# A minibinder against an Armatimonadota VapC toxin

## The starting interface

The target was a VapC family toxin from a type II toxin-antitoxin system of Armatimonadota, and the binder was an 88-residue helical miniprotein. All structures and outcomes described here came from computation, with no experimental measurement behind them.

Target sequence: MILHLDTHTFLWFAWGDTRLPVATRNHITDPANTVCVSIVSLWEIALKSSPSKLTVELPLADFFTKNVDGNGFGVLPVTRAHLLAVHGLPFHHRDPLDRLLIAQSLSDSMTFVSGDAQIAAYGVPVLWQ

Starting binder sequence: MSEREKARRVAEKALEALEEIMRAHAGAPEESRSLLKRIKRAILYFYEHPEVLESARELLEKIRAVRDKAPGVEELERKVEEALREVS

Modelled complex:
Amino acid sequence: MILHLDTHTFLWFAWGDTRLPVATRNHITDPANTVCVSIVSLWEIALKSSPSKLTVELPLADFFTKNVDGNGFGVLPVTRAHLLAVHGLPFHHRDPLDRLLIAQSLSDSMTFVSGDAQIAAYGVPVLWQ
Amino acid sequence: MSEREKARRVAEKALEALEEIMRAHAGAPEESRSLLKRIKRAILYFYEHPEVLESARELLEKIRAVRDKAPGVEELERKVEEALREVS
Repeated sequence: MILHLDTHTFLWFAWGDTRLPVATRNHITDPANTVCVSIVSLWEIALKSSPSKLTVELPLADFFTKNVDGNGFGVLPVTRAHLLAVHGLPFHHRDPLDRLLIAQSLSDSMTFVSGDAQIAAYGVPVLWQ
Repeated sequence: MSEREKARRVAEKALEALEEIMRAHAGAPEESRSLLKRIKRAILYFYEHPEVLESARELLEKIRAVRDKAPGVEELERKVEEALREVS
């Protein structure tokens, strides 16, 4: 499978947080799976950590090197196709960043890894224990 | 030694061996290098969180599942087998 982690899933994996279910964690660590994180998720982390809304214990560059590059995660760019896809999404959810992540998963045929039950309404394949 | 301590120690030996293998295969095709990185992702996670393994032997079983798919994984398997014997 090609897995696309939402922002919370990526952070919980990086922190070893038990809010990430064991079965989900096993999918992320399975070498048969390719795992990606969106540049949008990295941008969200940068924005929230700047005003201390999100605590990152390392300098941000080191945090990304360790948790993105160190895990061999692919980084998804935002393309025009992704922007057109998000524009066409039904309005089930107000968070524009989450809508863009969902659009990337649909456009690129990835499985979205998120604990938000409302995501399935968009018709994207969702993985969560 | 507890199963958690055994698993961490075996994972540590696996990481050391894998880093040597990755250096030796720096010139390998992208697909092979990518798989080695994904194997490292798994082993590093188990080193940091050994409680997610039922036993230290589970790590060997996971490595065996990908043995034929990346260069050097057969050597990694042998190193993990050796580490398992040392902690038993």

The binder sat mainly on its second helix. Its Leu35, Arg38 and Ile39, with Val66 from helix 3, surrounded target Pro31. Binder Arg41 hydrogen-bonded to the target backbone, while Ala42 and Tyr45 lay against the target helix bearing Arg25 and Thr29. Each mutant was made from, and compared with, the best design so far, called the working design.

## The contact face of helix 2

The first mutant had glutamate in place of Arg38, leucine in place of Arg41 and valine in place of Tyr45. Arg38 had bonded to the backbone of target Pro31, Arg41 to that of Ile28, Asp30, Asn33 and Asn71, and Tyr45 had touched Phe13, Arg25 and Thr29. The mutant seemed, in prediction, to bind far less strongly. No reliable pose emerged, perhaps because so much hydrogen bonding was removed together.

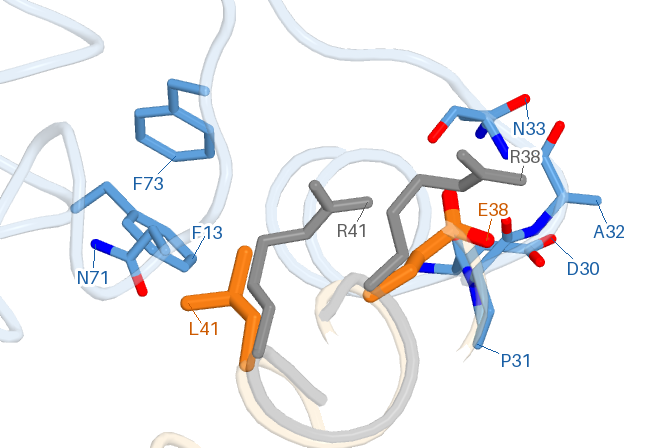
Glu38 and Leu41 overlaid on the earlier pose near target Pro31 and Asn71, with old side chains gray, new ones orange and target residues blue. The close-ups each come from a single predicted structure, whose polar contacts are dashed; some don't hold up in repeat predictions, and the text doesn't count them.

Tyrosine in place of Arg41 and methionine in place of Tyr45 altered the same backbone bonds and aromatic contact. For predicted binding, the pair was very harmful. The model could not place the binder with confidence; tyrosine probably could not reproduce arginine's spread of hydrogen bonds.

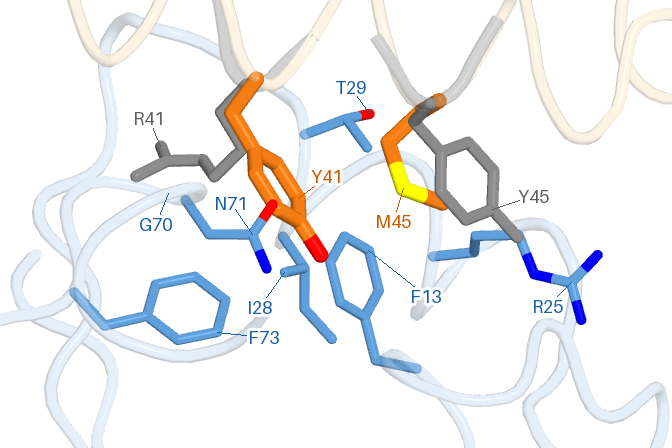
Tyr41 and Met45 overlaid on the earlier pose near target Phe13, Arg25 and Thr29.

Methionine in place of Leu35, which rested on target Pro31, came with alanine in place of Ser55, a loop residue without steady target contact. Computed affinity turned out much higher, and both edits entered the working design. Met35 only grazed Pro31, Ala55 stayed off the target, and binder Lys37 now met target Gly72. These small shifts did not explain so large a gain.

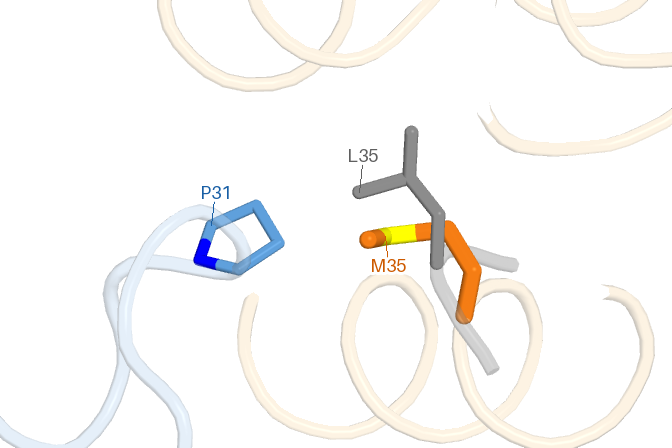
Methionine in place of Leu35, beside target Pro31.

## Helices 2 and 3 around target Pro31

Alanine in place of Tyr45 accompanied methionine in place of Lys62. The tyrosine had covered target Phe13, Arg25 and Thr29, and the lysine had lain against Asp30 and Pro31. Modeling suggested that the binder lost affinity. Met62 kept its neighbors, but Ala45 reached only Thr29. Lost aromatic surface was a plausible cause, as was lost charge beside Asp30.

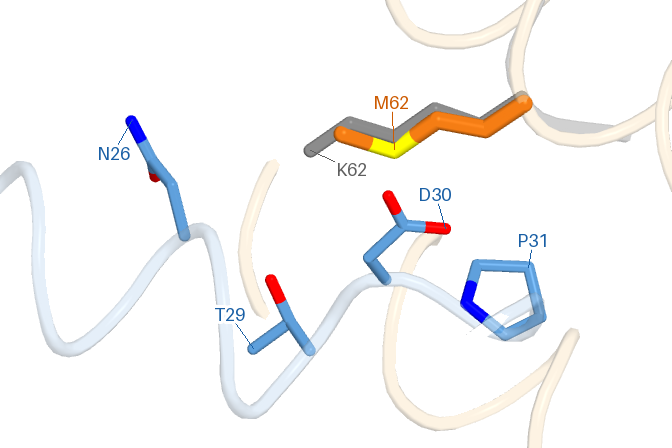
Methionine in place of Lys62, near target Asp30 and Pro31.

Another mutant had glutamate in place of Lys37, lysine in place of Arg38 and arginine in place of Val66. The old residues had touched target Gly72, Pro31, and both Pro31 and Ala32, respectively. It appeared to bind less strongly in the model. Glu37 left the target, Arg66 kept only Ala32, and the pose shifted, costing binder Arg41 most of its backbone bonds. Glutamate may have been unwelcome near target Asp69.

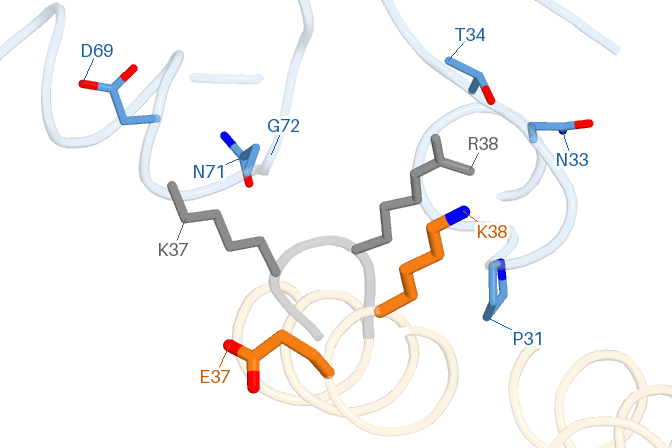
Glu37 and Lys38 with target Pro31, Asp69 and Gly72.

## The target surface from Phe13 to Phe73

Arginine in place of Ser34, leucine in place of Arg41 and arginine in place of Phe46 came together. Ser34 had brushed target Gly72, Arg41 still held the target backbone, and Phe46 had no lasting contact. The combination was beneficial for predicted binding and was carried forward. Arg34 settled on Gly72, Arg46 grazed Thr29, and Leu41 nestled against Phe13, Thr29, Asn71 and Phe73. Binder Lys37 bonded to the backbone of target Asp69, and binder Arg38 to that of Ile28 and Asp30. Arg38 apparently inherited Arg41's role while leucine added hydrophobic contact, a handover unavailable when leucine was paired with Glu38.

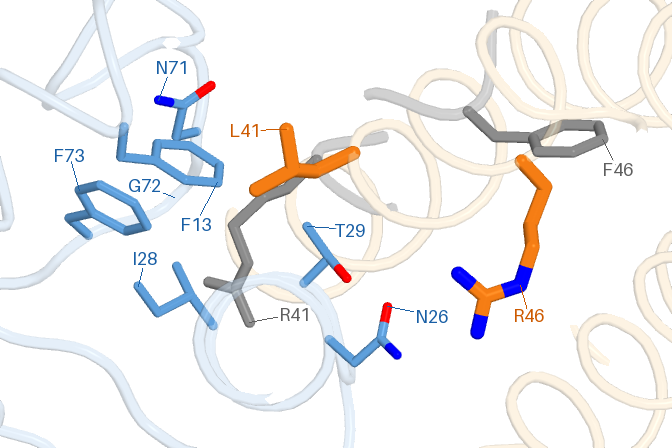
Leu41 and Arg46 with target Phe13, Thr29, Asn71 and Phe73.

Serine in place of Glu31, which had no steady contact, joined arginine in place of Lys37, which touched target Gly72 and bonded to Asp69's backbone. Predicted affinity came out higher, and both edits were kept. Ser31 remained off the target, Arg37 retained the bond and lay against Gly70, and binder Leu41 lost target Phe73. Arginine's broader tip may have fitted better, or removing a negative charge may have helped.

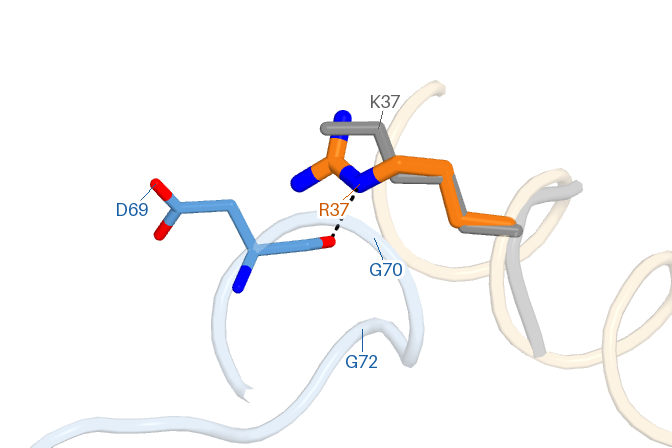
Arginine in place of Lys37, with target Asp69, Gly70 and Gly72.

Aspartate in place of Arg34 and glycine in place of Leu41 changed residues resting on target Gly72 and on Phe13, Thr29 and Asn71, respectively. Modeling suggested a large loss of affinity. Asp34 made no steady contact, Gly41 only skimmed Gly70 and Asn71, and binder Arg37 lost its hold. Glycine probably left a hollow and may have loosened the helix.

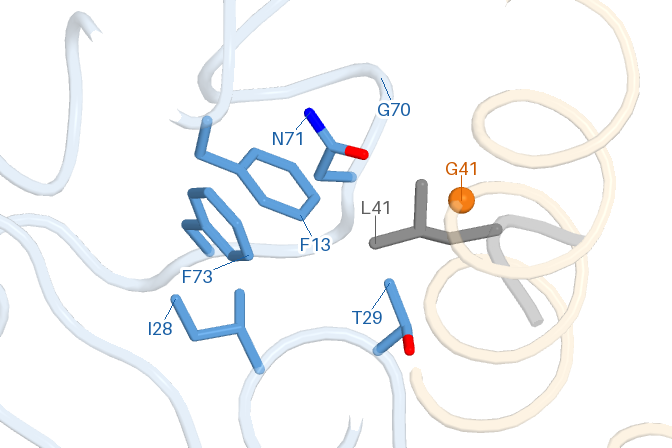
Glycine in place of Leu41, near target Phe13, Thr29 and Asn71.

## The target loops at Asp30 and Gly72

One mutant carried tyrosine in place of Arg37, histidine in place of Ala42 and valine in place of Lys62. Arg37 had bonded to target Asp69, Ala42 had touched Pro31, and Lys62 had touched Asp30 and Pro31. It seemed to bind far less strongly in the model, which found no dependable pose. Crowding at Pro31 and the loss of positive charges were both possible causes.

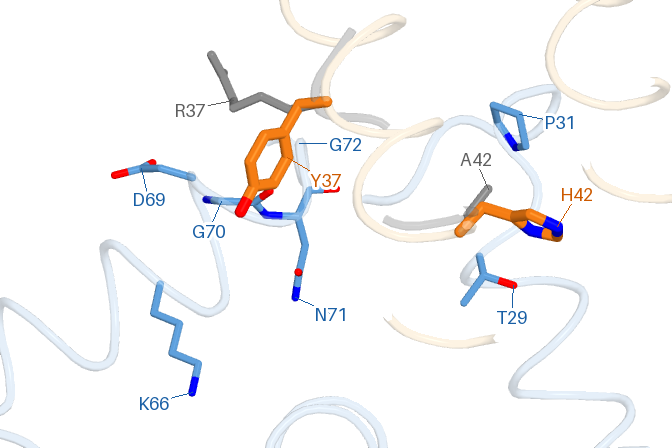
Tyr37 and His42 overlaid on the earlier pose near target Pro31 and Asp69.

Glutamine in place of Arg37, arginine in place of Leu41 and isoleucine in place of Val66 altered the contacts with target Asp69, the Phe13 patch, and Pro31 and Ala32, respectively. For computed binding, this was very harmful. The pose shifted, Gln37 made only faint contact, and Ile66 lost Ala32. Arg41 reclaimed the backbone of target Ile28 and Asp30 as binder Arg38 let go, suggesting that the arginines competed for one site.

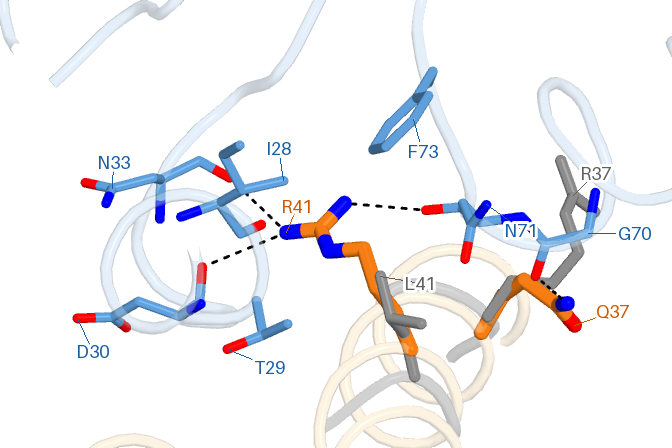
Gln37 and Arg41 with target Ile28, Asp30, Asn33 and Gly70.

Isoleucine in place of Met35 was paired with methionine in place of Arg38. Met35 had grazed target Pro31, while Arg38 had bonded to the backbone of Ile28, Asp30, Asn33 and Asn71. Predicted affinity turned out much lower, with no trustworthy pose. Methionine's side chain could not donate those hydrogen bonds, though isoleucine may have shared the blame.

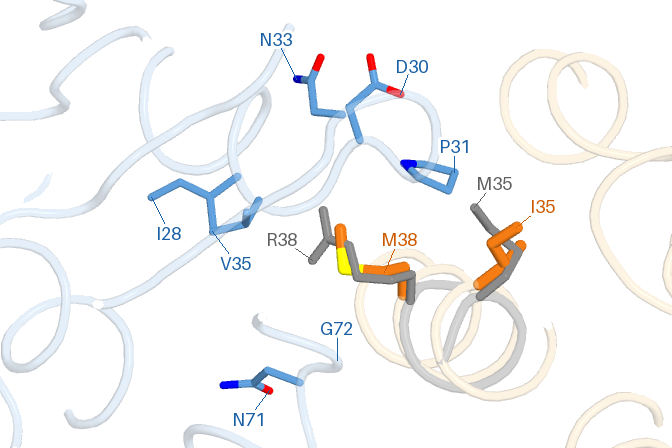
Ile35 and Met38 with target Ile28, Asp30, Pro31 and Asn33.

## The start of helix 3 and the middle of helix 2

Proline in place of Ala56 changed a residue at the start of helix 3 with no steady target contact. Modeling suggested that the binder gained affinity, and the edit joined the working design. Pro56 also stayed off the target, but binder Arg46 now hydrogen-bonded to both the side chain and backbone of target Thr29. Proline often suits a helix's first turn and may have steadied the fold.

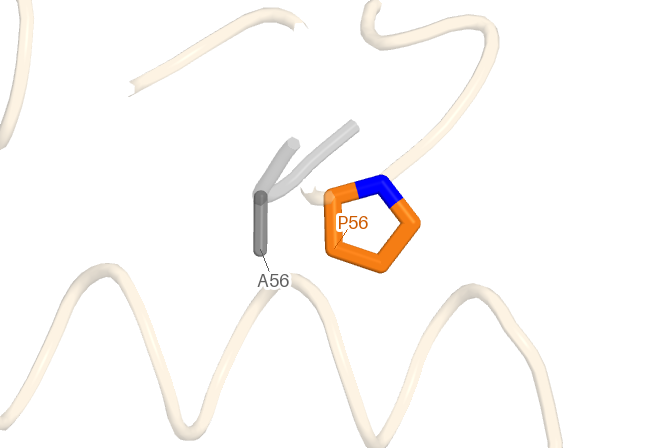
Proline in place of Ala56, with no target residue close enough to draw.

Tryptophan in place of Arg38 replaced the side chain that held the backbone of the target loops and touched Val35 and Gly72. The mutant appeared to bind far less strongly in the model, and no credible pose was found. This lone edit isolated Arg38's importance: a bulky ring probably could neither fit its space nor match its hydrogen bonds.

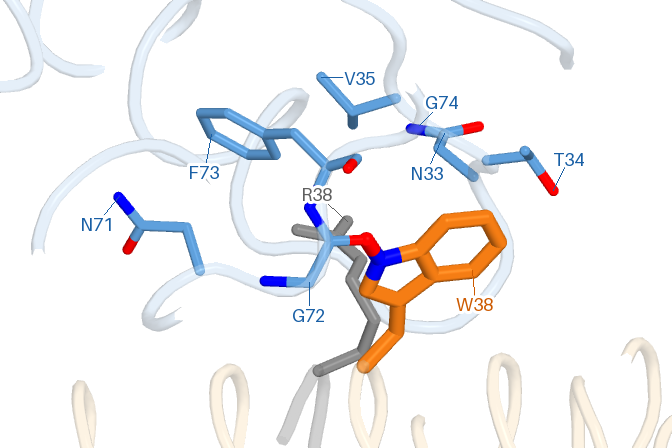
Tryptophan in place of Arg38, near target Asn33, Val35 and Asn71.

## The flanks at target Thr29 and Asp69

Leucine in place of Tyr45 came with lysine in place of Arg46. Tyr45 had rested on target Arg25 and Thr29 and bonded to Asn26, while Arg46 had bonded to Thr29. The pair was harmful for predicted binding. Leu45 touched the same residues without the hydrogen bond, and Lys46 lost steady contact. Preserving bulk and charge apparently did not replace the polar links.

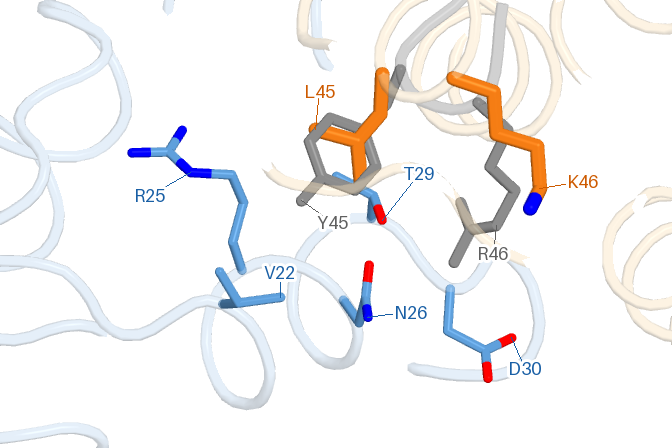
Leu45 and Lys46 with target Arg25, Asn26 and Thr29.

Lysine in place of Arg37, threonine in place of Tyr45 and tyrosine in place of Lys62 affected the bonds to target Asp69 and Asn26 and a salt bridge that Lys62 now made with Asp30. Computed affinity came out much lower, and the binder had no reliable placement. Lys37 had bonded to Asp69 in an earlier working design, so the other edits were likelier causes.

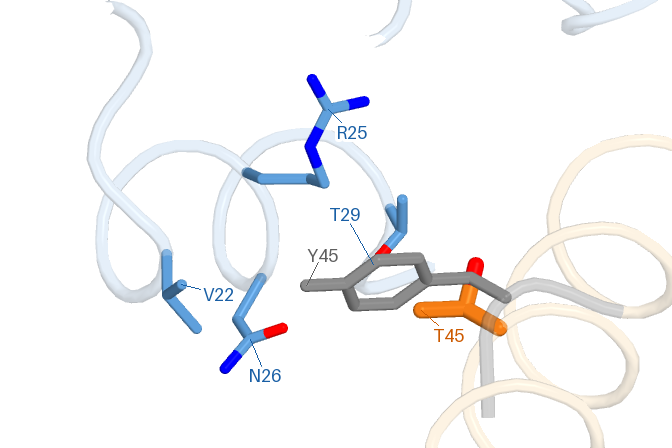
Threonine in place of Tyr45, near target Arg25, Asn26 and Thr29.

Isoleucine in place of Met35 and valine in place of Arg37 changed the light contact with target Pro31 and the bond to Asp69. Modeling suggested a steep loss of affinity. Ile35 left the target, Val37 lay against Asn71 and Gly72 without bonding, and binder Arg46 lost the backbone of target Thr29. Both new residues branch near the main chain, which may also have strained the helix.

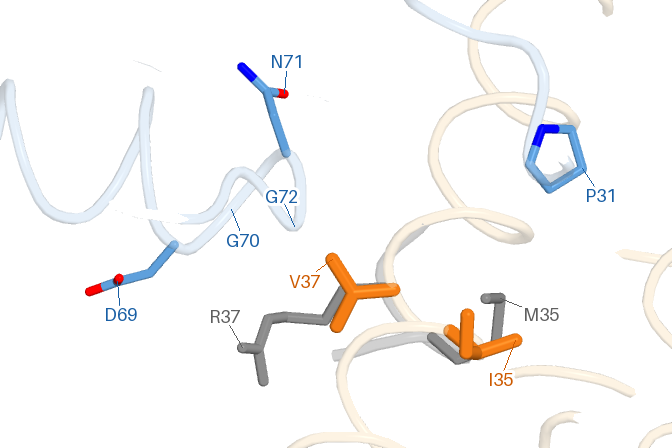
Ile35 and Val37 with target Pro31, Asp69, Asn71 and Gly72.

Arginine in place of Ala42, which touched target Pro31, accompanied leucine in place of Tyr45, which bonded to Asn26. The mutant seemed, in prediction, to bind far less strongly. Arg42 bonded to target Thr29 and the backbone of Asn26, but binder Arg46 lost its bonds and Leu45 formed none. Since the other Leu45 mutant had suffered less, crowding by Arg42 probably added to the damage.

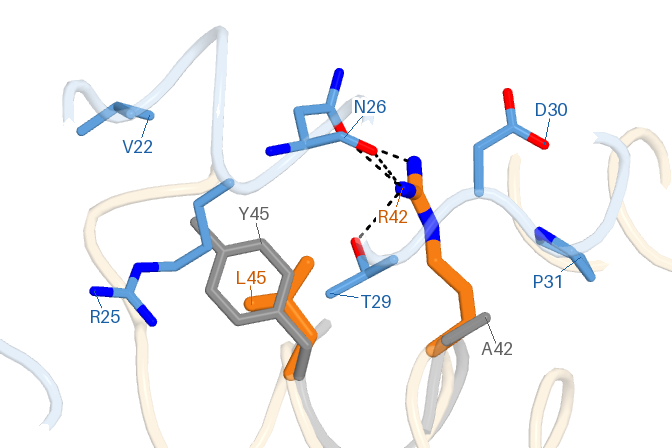
Arg42 and Leu45 with target Asn26, Thr29 and Pro31.

Valine in place of Arg37 and lysine in place of Arg46 replaced the residues bonded to target Asp69 and Thr29. For modeled binding, this was harmful. Val37 touched Gly70, Asn71 and Gly72, while Lys46 had no steady partner, so lost hydrogen bonds were the likely cost. The decline was milder than with Val37 and Ile35, hinting that isoleucine had carried its own penalty.

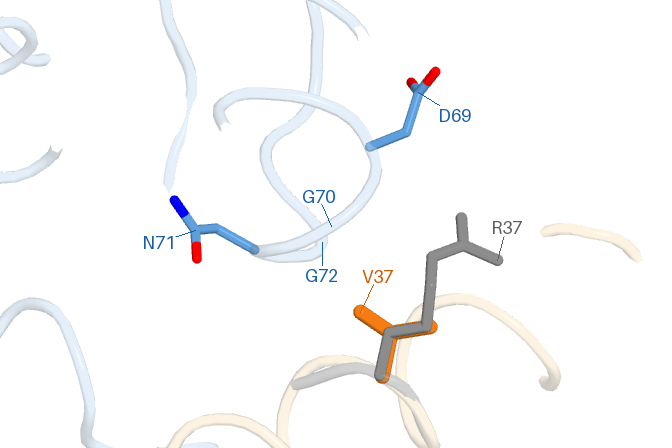
Valine in place of Arg37, with target Asp69, Gly70, Asn71 and Gly72.

## The complete interface

The best design was the working design that gained Pro56. It also carried Ser31, Arg34, Met35, Arg37, Leu41, Arg46 and Ala55, and was predicted to bind far better than the start, with a confidently modeled interface.

Final binder sequence: MSEREKARRVAEKALEALEEIMRAHAGAPESSRRMLRRIKLAILYRYEHPEVLEAPRELLEKIRAVRDKAPGVEELERKVEEALREVS

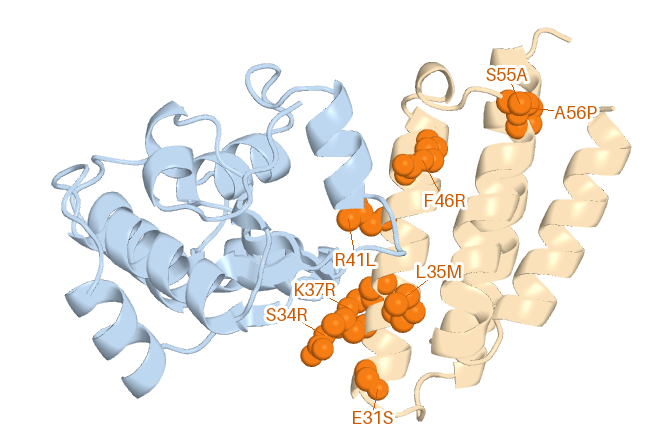
The final complex, with the target pale blue, the binder pale orange and side chains that differ from the start as orange spheres.

The predictions favored a helix that paired hydrogen bonds to the target backbone with a compact hydrophobic contact. Binder position 38 called for arginine, reaching target Ile28, Asp30, Asn33 and Asn71, with leucine at 41 against Phe13 and Thr29. On one flank, binder Arg34 and Arg37 met target Gly72 and Asp69; on the other, Tyr45 and Arg46 bonded to Asn26 and Thr29. Small Ala42, with Lys62 and Val66, enclosed target Pro31. Methionine at binder position 35 and proline at 56 were favored despite little or no contact.

The predictions argued against replacing Arg38 and, from combined edits only, against acidic residues at binder positions 34 and 37, isoleucine at 35, glycine or a competing arginine at 41, bulk at 42, smaller residues at 45 and lysine at 46.